Tuning a nanobody against a DUF5615 domain-containing protein

The target was a DUF5615 domain-containing protein from the Terrabacteria group, and its sequence may represent just one domain. Its site was a largely helical surface with nonpolar and polar patches side by side. The binder was a nanobody of 124 residues, numbered sequentially rather than by an antibody scheme. All structures and binding outcomes here were computer predictions, not measurements.

Target sequence: MKLLLDEMWPPDIAVQLRRHGHDVDAVAARADFRTQPDPVVWAVAQHEARVIVTENVPDFRQMALEYQSQGRVHAGLIFTNNRRHPRHDRRTAGRLVTALLALLASTAVMTGREHWLD

Starting nanobody: QVKLEESGGGSVQTGGSLRLTCAASGRTSRIKLMGWFRQAPGKEREFVSGIMIPLNKTGYADSVKGRFTISRDNAKNTVDLQMNSLKPEDTAIYYCAADTFLDLEFEERYFSYWGQGTQVTVSS

This is the structural model for those sequences.
């Protein structure tokens, strides 16, 4: 399973996951895509077969539903709910790393699916 | 849904010019990818030119670079293909194509919506 972290996430999360041997990229670490709109993030994810990790449930769920209505299969979505904690809070990042590591160690199939962390 | 209609096809002599227009209707605000393909008799349909709308990025087949220009008019929901310095090899049916999802390449399989095509004939 390959991940693509939304640009709203600190790059350190991707670094920590890579230290554990996982293929993880972050939109924030890509100079060409750091401020790109959601349709570009979607296109990159499908092109590279990466599961998107995001807090932006409405926009990405709508894209996934439309994609599937056209008979297409997306690489998968992981939704996070960290609205009560600032993204720069070190406890938030540590919780996300721990939860994502547990998911990456599992046999979960994300293709065409959405999954909630926490 | 998206519906596409081509216009501007016709006959022209070698070295001449034509302007093709693709008019989009329906849910046009959802279009992310637009392009032109062509099919000559007995050949496979091939990419000519396209626009990746969220990136404001255009692409061209090598055979048309420098001669053809693609442009988009958001207010009219049209995409035009200005074809200059036309050659007999440009003779084909030209198809407008679009998709509501962006892709990072202009492959035929990424386009879900197609026009009926317009004939372009370039004589010697």
């Amino acid at each position: 399973m390959k991940l693509l972290l939304d640009e709203m996430w600190p790059p350190d999360i991707a670094v920590q996951l890579r230290r554990h041997g996982h293929d993880v990229d972050a939109v924030a670490a890509r100079a060409d895509f750091r401020t790109q709109p959601d349709p570009v993030v979607w296109a990159v994810a499908q092109h590279e077969a990466r599961v998107i990790v995001t807090e932006n449930v409405p926009d990405f769920r709508q894209m996934a539903l439309e994609y599937q209505s056209q008979g297409r299969v997306h690489a998968g979505l992981i939704f996070t709910n960290n609205r009560r904690h600032p993204r720069h809070d070190r406890r938030t990042a540590g919780r996300l790393v721990t939860a994502l590591l547990a998911l990456l160690a599992s046999t979960a199939v994300m293709t065409g699916r959405e999954h909630w962390l926490d | 849904q998206v519906k596409l209609e081509e216009s501007g096809g016709g006959s022209v002599q070698t070295g001449g010019s034509l302007r093709l227009t693709c008019a989009a209707s329906g849910r046009t605000s959802r279009i992310k990818l637009m392009g032109w393909f062509r099919q000559a008799p007995g050949k496979e349909r091939e990419f000519v030119s396209g626009i990746m709308i969220p990136l404001n990025k255009t692409g061209y087949a090598d055979s048309v670079k420098g001669r053809f220009t693609i442009s988009r008019d958001n207010a009219k929901n049209t995409v035009d293909l200005q074809m200059n310095s036309l050659k007999p090899e440009d003779t084909a049916i030209y198809y407008c194509a679009a998709d509501t999802f962006l892709d990072l390449e202009f492959e035929e399989r990424y386009f879900s919506y197609w026009g009926q095509g317009t004939q372009v004939t370039v004589s010697s």

In the starting complex, the binder's L55 in CDR2 and L102 and L104 in CDR3 covered the target's V40, A43, V44 and H47. Nearby, its T100 hydrogen-bonded to the target's E66 and Q70. Each variant carried one or more swaps in the nanobody and was compared with the parent, meaning the best design up to that point.

The predicted effect of F101->L + Y110->N was much weaker binding. In the parent, the F101 ring lay against the target's W42, M63, E66, Y67 and Q70, while Y110, also in CDR3, only brushed the target's R72. The variant could not be placed reliably on the target. Both swaps removed aromatic surface, but because they came together, neither could be singled out as the cause.

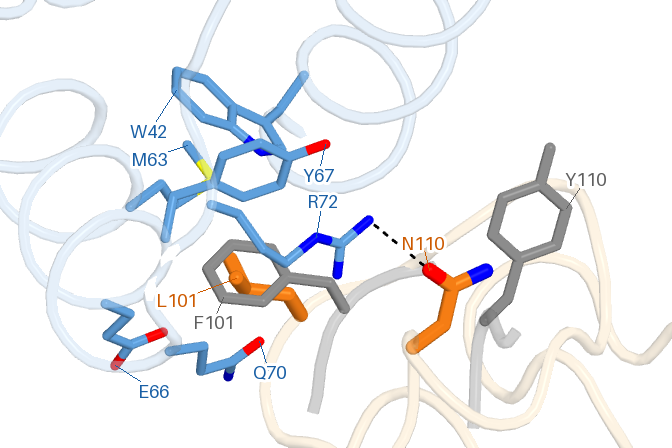
F101->L + Y110->N near the target's W42, M63, E66, Y67, Q70 and R72, with old side chains in gray, new ones in orange and target residues in blue. The close-ups each come from a single predicted structure, whose polar contacts are dashed; the text counts only contacts that most of the models share.

The R30->S variant showed essentially unchanged predicted binding. R30, in CDR1, had formed a salt bridge with the target's E66, whereas the short serine made no lasting contact. The bridge apparently contributed little, as is common where water competes for both charges. The starting design remained the parent.

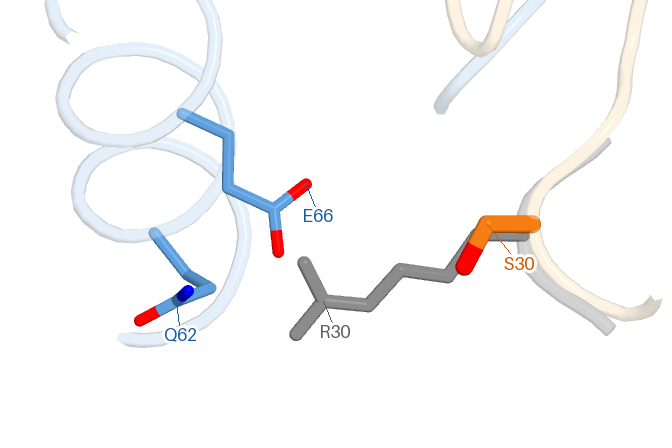
R30->S beside the target's Q62 and E66.

With R30->H + F101->V, predicted affinity for the target fell sharply. No dependable binding arrangement emerged to replace the R30 bridge to the target's E66 or the broad contact of F101. Since serine had been tolerated at position 30, suspicion fell more on the small valine, although histidine could have caused trouble of its own.

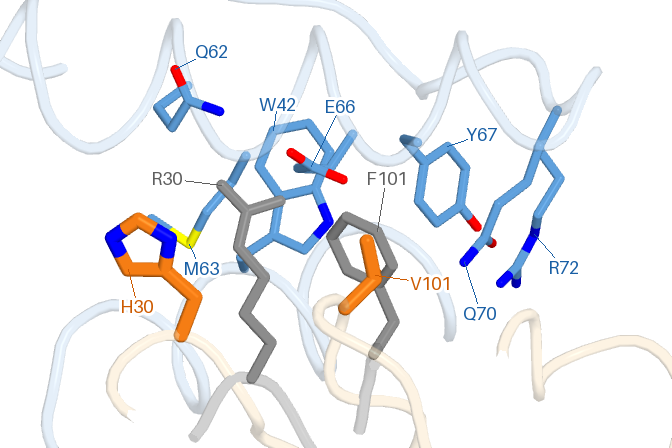
R30->H + F101->V with the target's W42, Q62, M63, E66, Y67, Q70 and R72.

The model suggested that L55->G severely hindered recognition of the target. L55 had rested on the target's V40, and without it the nanobody found no convincing fit. Glycine has no side chain to cover a valine and also loosens the backbone, so the swap may have cost both a hydrophobic contact and some order in CDR2.

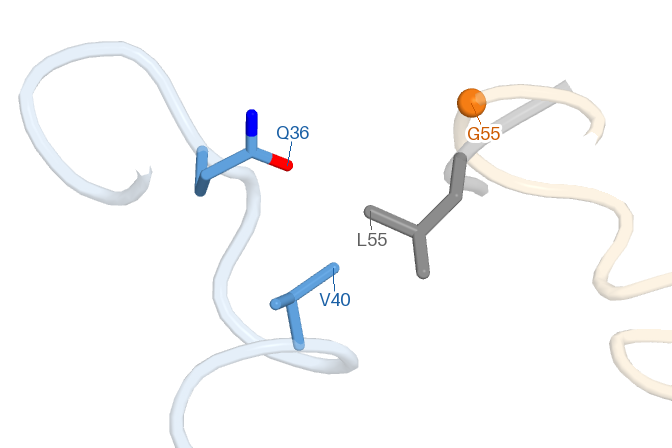
L55->G next to the target's Q36 and V40.

Taken on its own, P54->R was predicted to disfavor binding strongly. This CDR2 proline had only grazed the target's P37, P39 and V40, and the variant's position on the target was uncertain. Such light contacts hardly explained the loss. The proline may have shaped the loop, or a long, charged arginine may have been unwelcome beside those nonpolar residues.

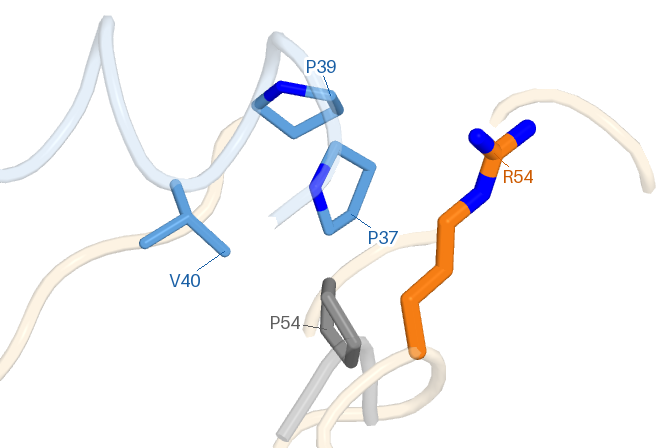
P54->R near the target's P37, P39 and V40.

The predicted result of E105->P + Y113->F was far weaker binding. In the parent's CDR3, E105 leaned on the target's H47 and Y113 had faint contact with its Q70. The variant yielded no trustworthy complex. Proline restricts the backbone and could have distorted the loop, but the loss of the tyrosine hydroxyl was not tested separately.

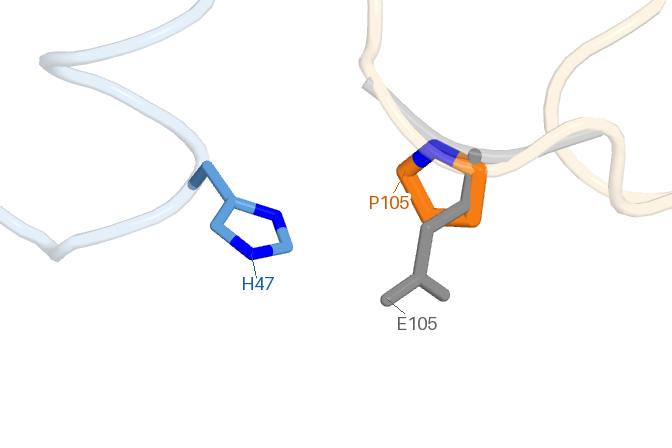
E105->P by the target's H47, with the variant laid onto the parent's pose.

The K32->Q + D99->N variant showed better predicted binding and became the parent. In CDR1, Q32 lay against the target's P39, as the lysine had. In CDR3, D99 had formed a salt bridge with the target's R72, but the neutral N99 hydrogen-bonded to its Q70 instead. The binder's D103 took over the bridge to R72, S112 gained a hydrogen bond to Q70, and E105 eased away from the target's H47. This rearranged polar network plausibly suited the site better, though the gain could not be assigned to either swap alone.

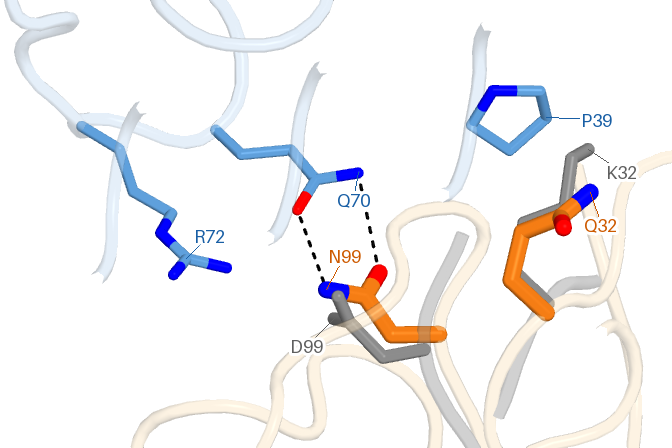
K32->Q + D99->N with the target's P39, Q70 and R72.

For E105->R, the prediction was a steep drop in affinity. E105 by then made only glancing contact with the target's H47, yet the arginine variant settled into no credible pose. That contact alone did not account for the result. Reversing the charge may have upset CDR3 or its electrostatic match to the target.

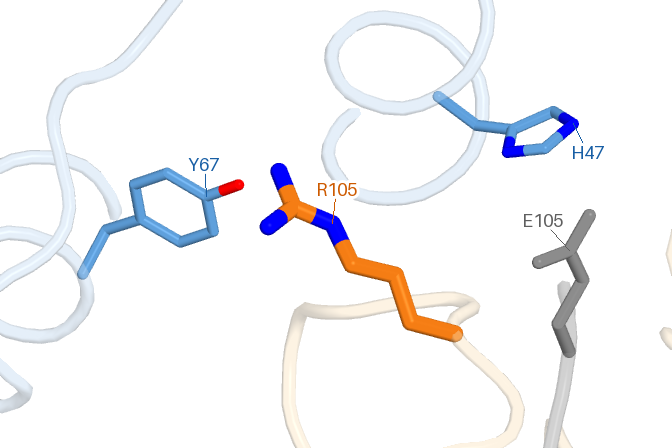
E105->R near the target's H47 and Y67.

According to the model, L102->Y greatly hindered recognition of the target. The leucine had fitted against the target's V40 and A43, while the tyrosine variant could not be positioned with confidence. A rigid ring tipped with a hydroxyl was probably too bulky, and perhaps too polar, for this small hydrophobic patch.

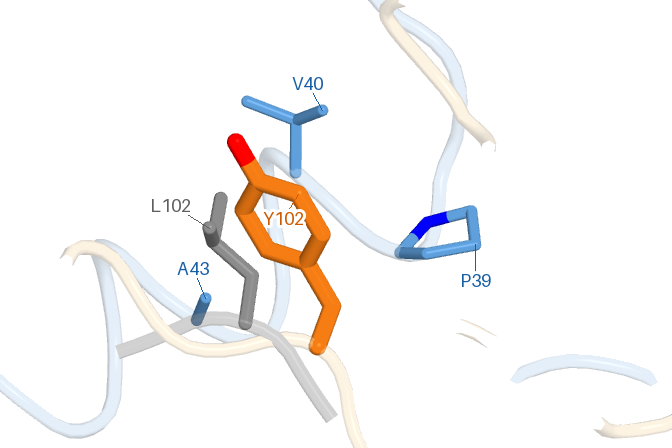
L102->Y against the target's P39, V40 and A43.

By itself, Q32->G appeared to disfavor binding in the prediction. Glycine gave up the contact with the target's P39. Elsewhere, the binder's R30 reached the target's Q62, and F101 lost M63 while picking up R72. Lysine and glutamine had both covered P39, which suggested that position 32 benefited from a side chain long enough to lie along the proline ring.

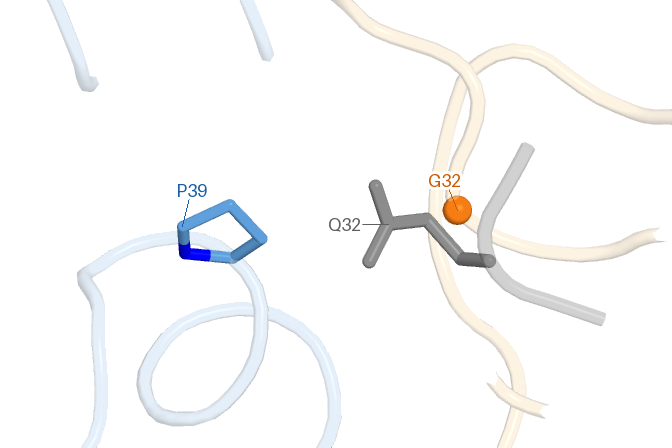
Q32->G beside the target's P39.

The computed consequence of L104->I was much weaker binding. Leucine had spanned the target's A43, V44 and H47, but isoleucine missed V44. The binder's F101 also lost the target's M63 and E66, and the bridge from D103 to R72 disappeared. New contacts from T100 to E66 and from F101 to R72 did not compensate. Isoleucine is the same size as leucine but branches closer to the backbone, so shape seemed to matter here, with effects that spread along the loop.

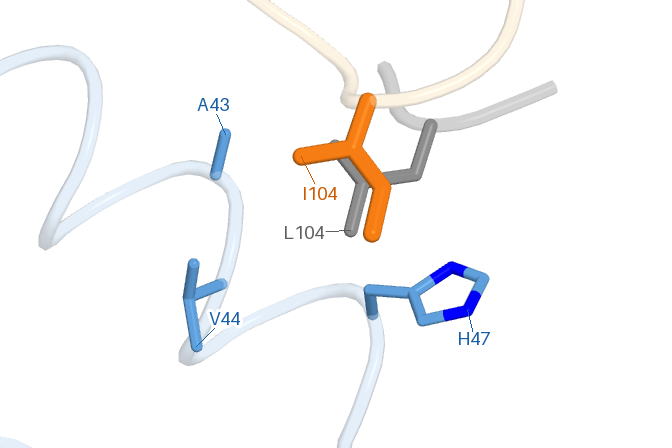
L104->I against the target's A43, V44 and H47.

The L104->K variant showed far poorer predicted binding. The leucine's fit over the target's A43, V44 and H47 gave way to no reliable complex at all. Lysine would have brought a charge onto a largely nonpolar patch. Together with the isoleucine result, this suggested that the position needed both hydrophobicity and a leucine-like shape.

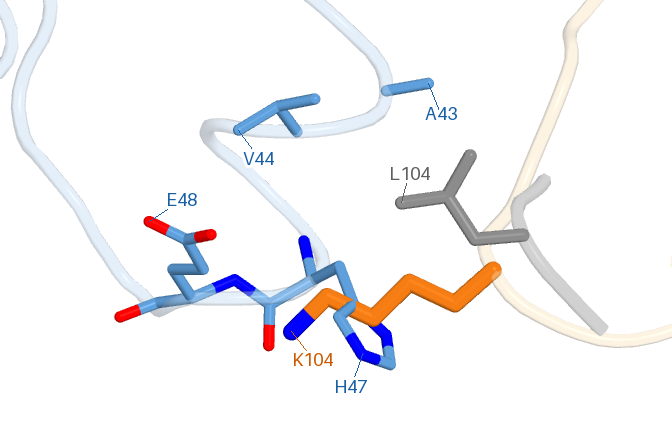
L104->K near the target's A43, V44, H47 and E48, with the variant laid onto the parent's pose.

With N99->S, computed affinity for the target weakened greatly. The asparagine's hydrogen bond to the target's Q70 was lost, and serine held no consistent contact, although the binder's E105 returned to the target's H47. Serine can form hydrogen bonds too, but it was probably too short to replace the amide.

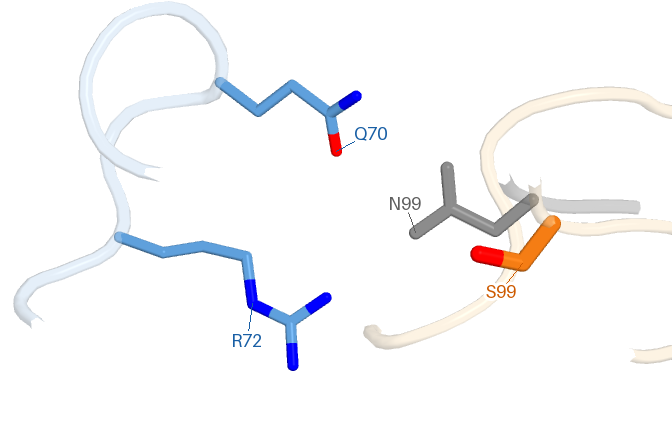
N99->S near the target's Q70 and R72.

The model indicated that D103->E hindered recognition of the target. Glutamate kept the salt bridge to the target's R72, and the binder's T100 even gained a hydrogen bond to E66. The contacts therefore offered no clear explanation. One possibility was that the longer, more flexible side chain paid more to hold the same bridge.

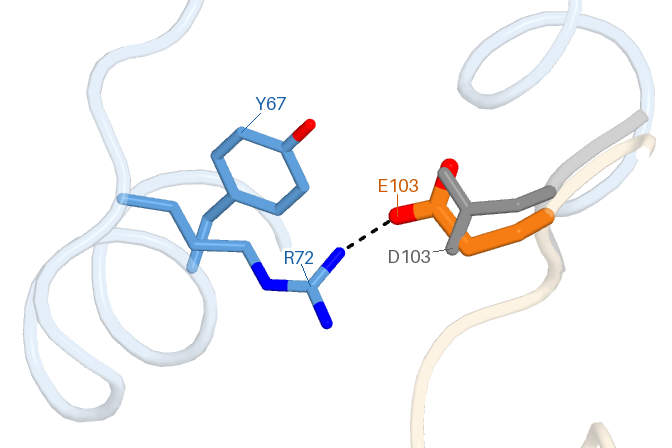
D103->E with the target's Y67 and R72.

As a single swap, Y110->E was predicted to disfavor binding. In this parent, Y110 lay against the target's R72. Glutamate replaced that contact with a salt bridge, but the binder's D103 lost its own bridge to the same arginine, while T100 again bonded to the target's E66. The variant thus seemed to trade one bridge for another and give up an aromatic contact in the process.

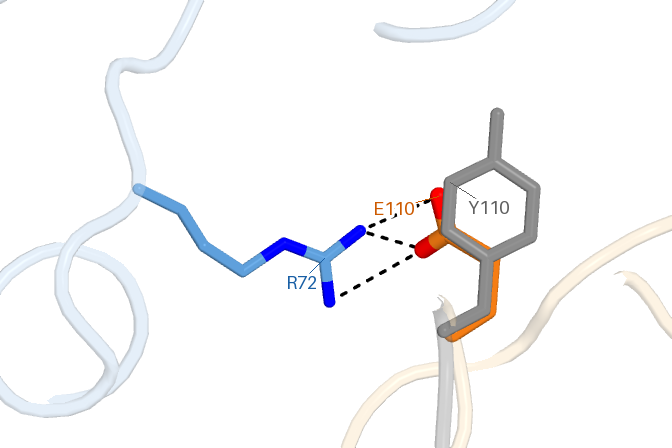
Y110->E beside the target's R72.

The modelled effect of L102->F + S112->R was far weaker binding. Phenylalanine kept the target's V40 and A43 and also reached P39. R112 rested against the target's Q70 without the hydrogen bond that serine had made, and the binder's R30 lost its bridge to E66. Crowding at position 102 would have agreed with the tyrosine result, but the lost bond to Q70 could also have mattered.

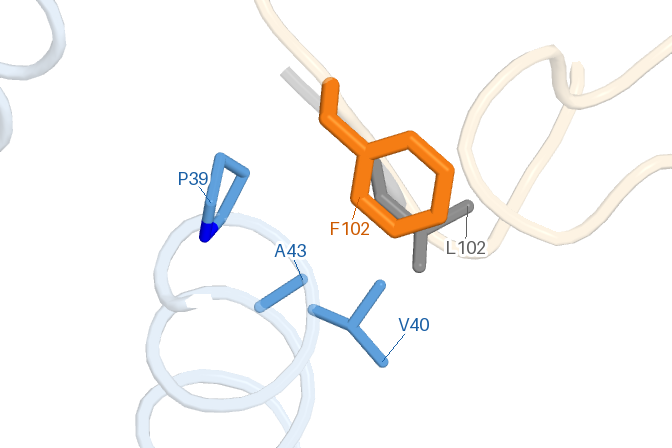
L102->F against the target's P39, V40 and A43.

The F101->I variant showed better predicted binding and became the parent. Isoleucine gave up the target's W42 and M63, kept E66, Y67 and Q70, and added R72. The binder's T100 also gained a hydrogen bond to E66, though that bond had appeared in poorer variants too. A compact hydrophobic side chain may have seated the loop more comfortably than the ring did. Leucine and valine had been tried here only alongside other swaps and in an earlier parent, so their own effects remained unknown.

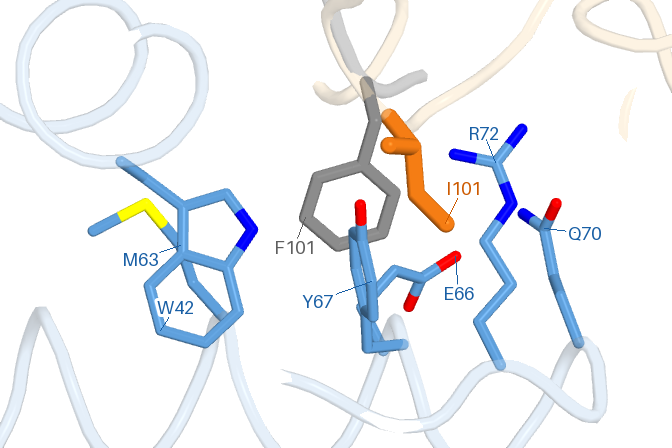
F101->I with the target's W42, M63, E66, Y67, Q70 and R72.

The best design overall carried K32->Q + D99->N + F101->I. It was predicted to bind far better than the starting nanobody, with moderate confidence in the modelled interface.

Final nanobody: QVKLEESGGGSVQTGGSLRLTCAASGRTSRIQLMGWFRQAPGKEREFVSGIMIPLNKTGYADSVKGRFTISRDNAKNTVDLQMNSLKPEDTAIYYCAANTILDLEFEERYFSYWGQGTQVTVSS

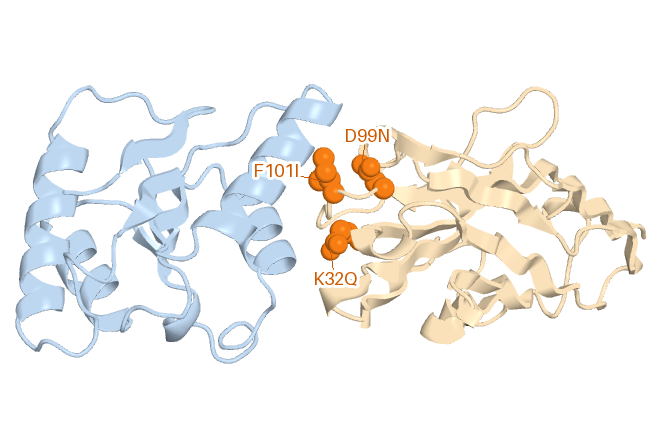
The whole final complex, with the target in pale blue, the binder in pale orange and the side chains that differ from the start as orange spheres.

For this target, the predictions favored an interface carried mainly by CDR3 positions 99 to 104, with support from CDR1 and CDR2. They favored leucines at binder positions 55, 102 and 104 to cover the target's V40, A43, V44 and H47, and isoleucine at 101 against its E66, Y67, Q70 and R72. On the polar side, the preferred arrangement had N99, T100 and S112 hydrogen-bonding to the target's Q70, and a short aspartate at 103 pairing with its R72. Position 32 did best with a side chain that reached the target's P39, whereas the bridge from R30 to E66 looked dispensable in the starting design.

The predictions argued against glycine at 32 or 55, serine at 99, aromatic bulk at 102, a charge or altered branching at 104, and a second acid at 110 competing for the target's R72. They also disfavored arginine in place of P54 or E105, even though those binder residues made little direct contact.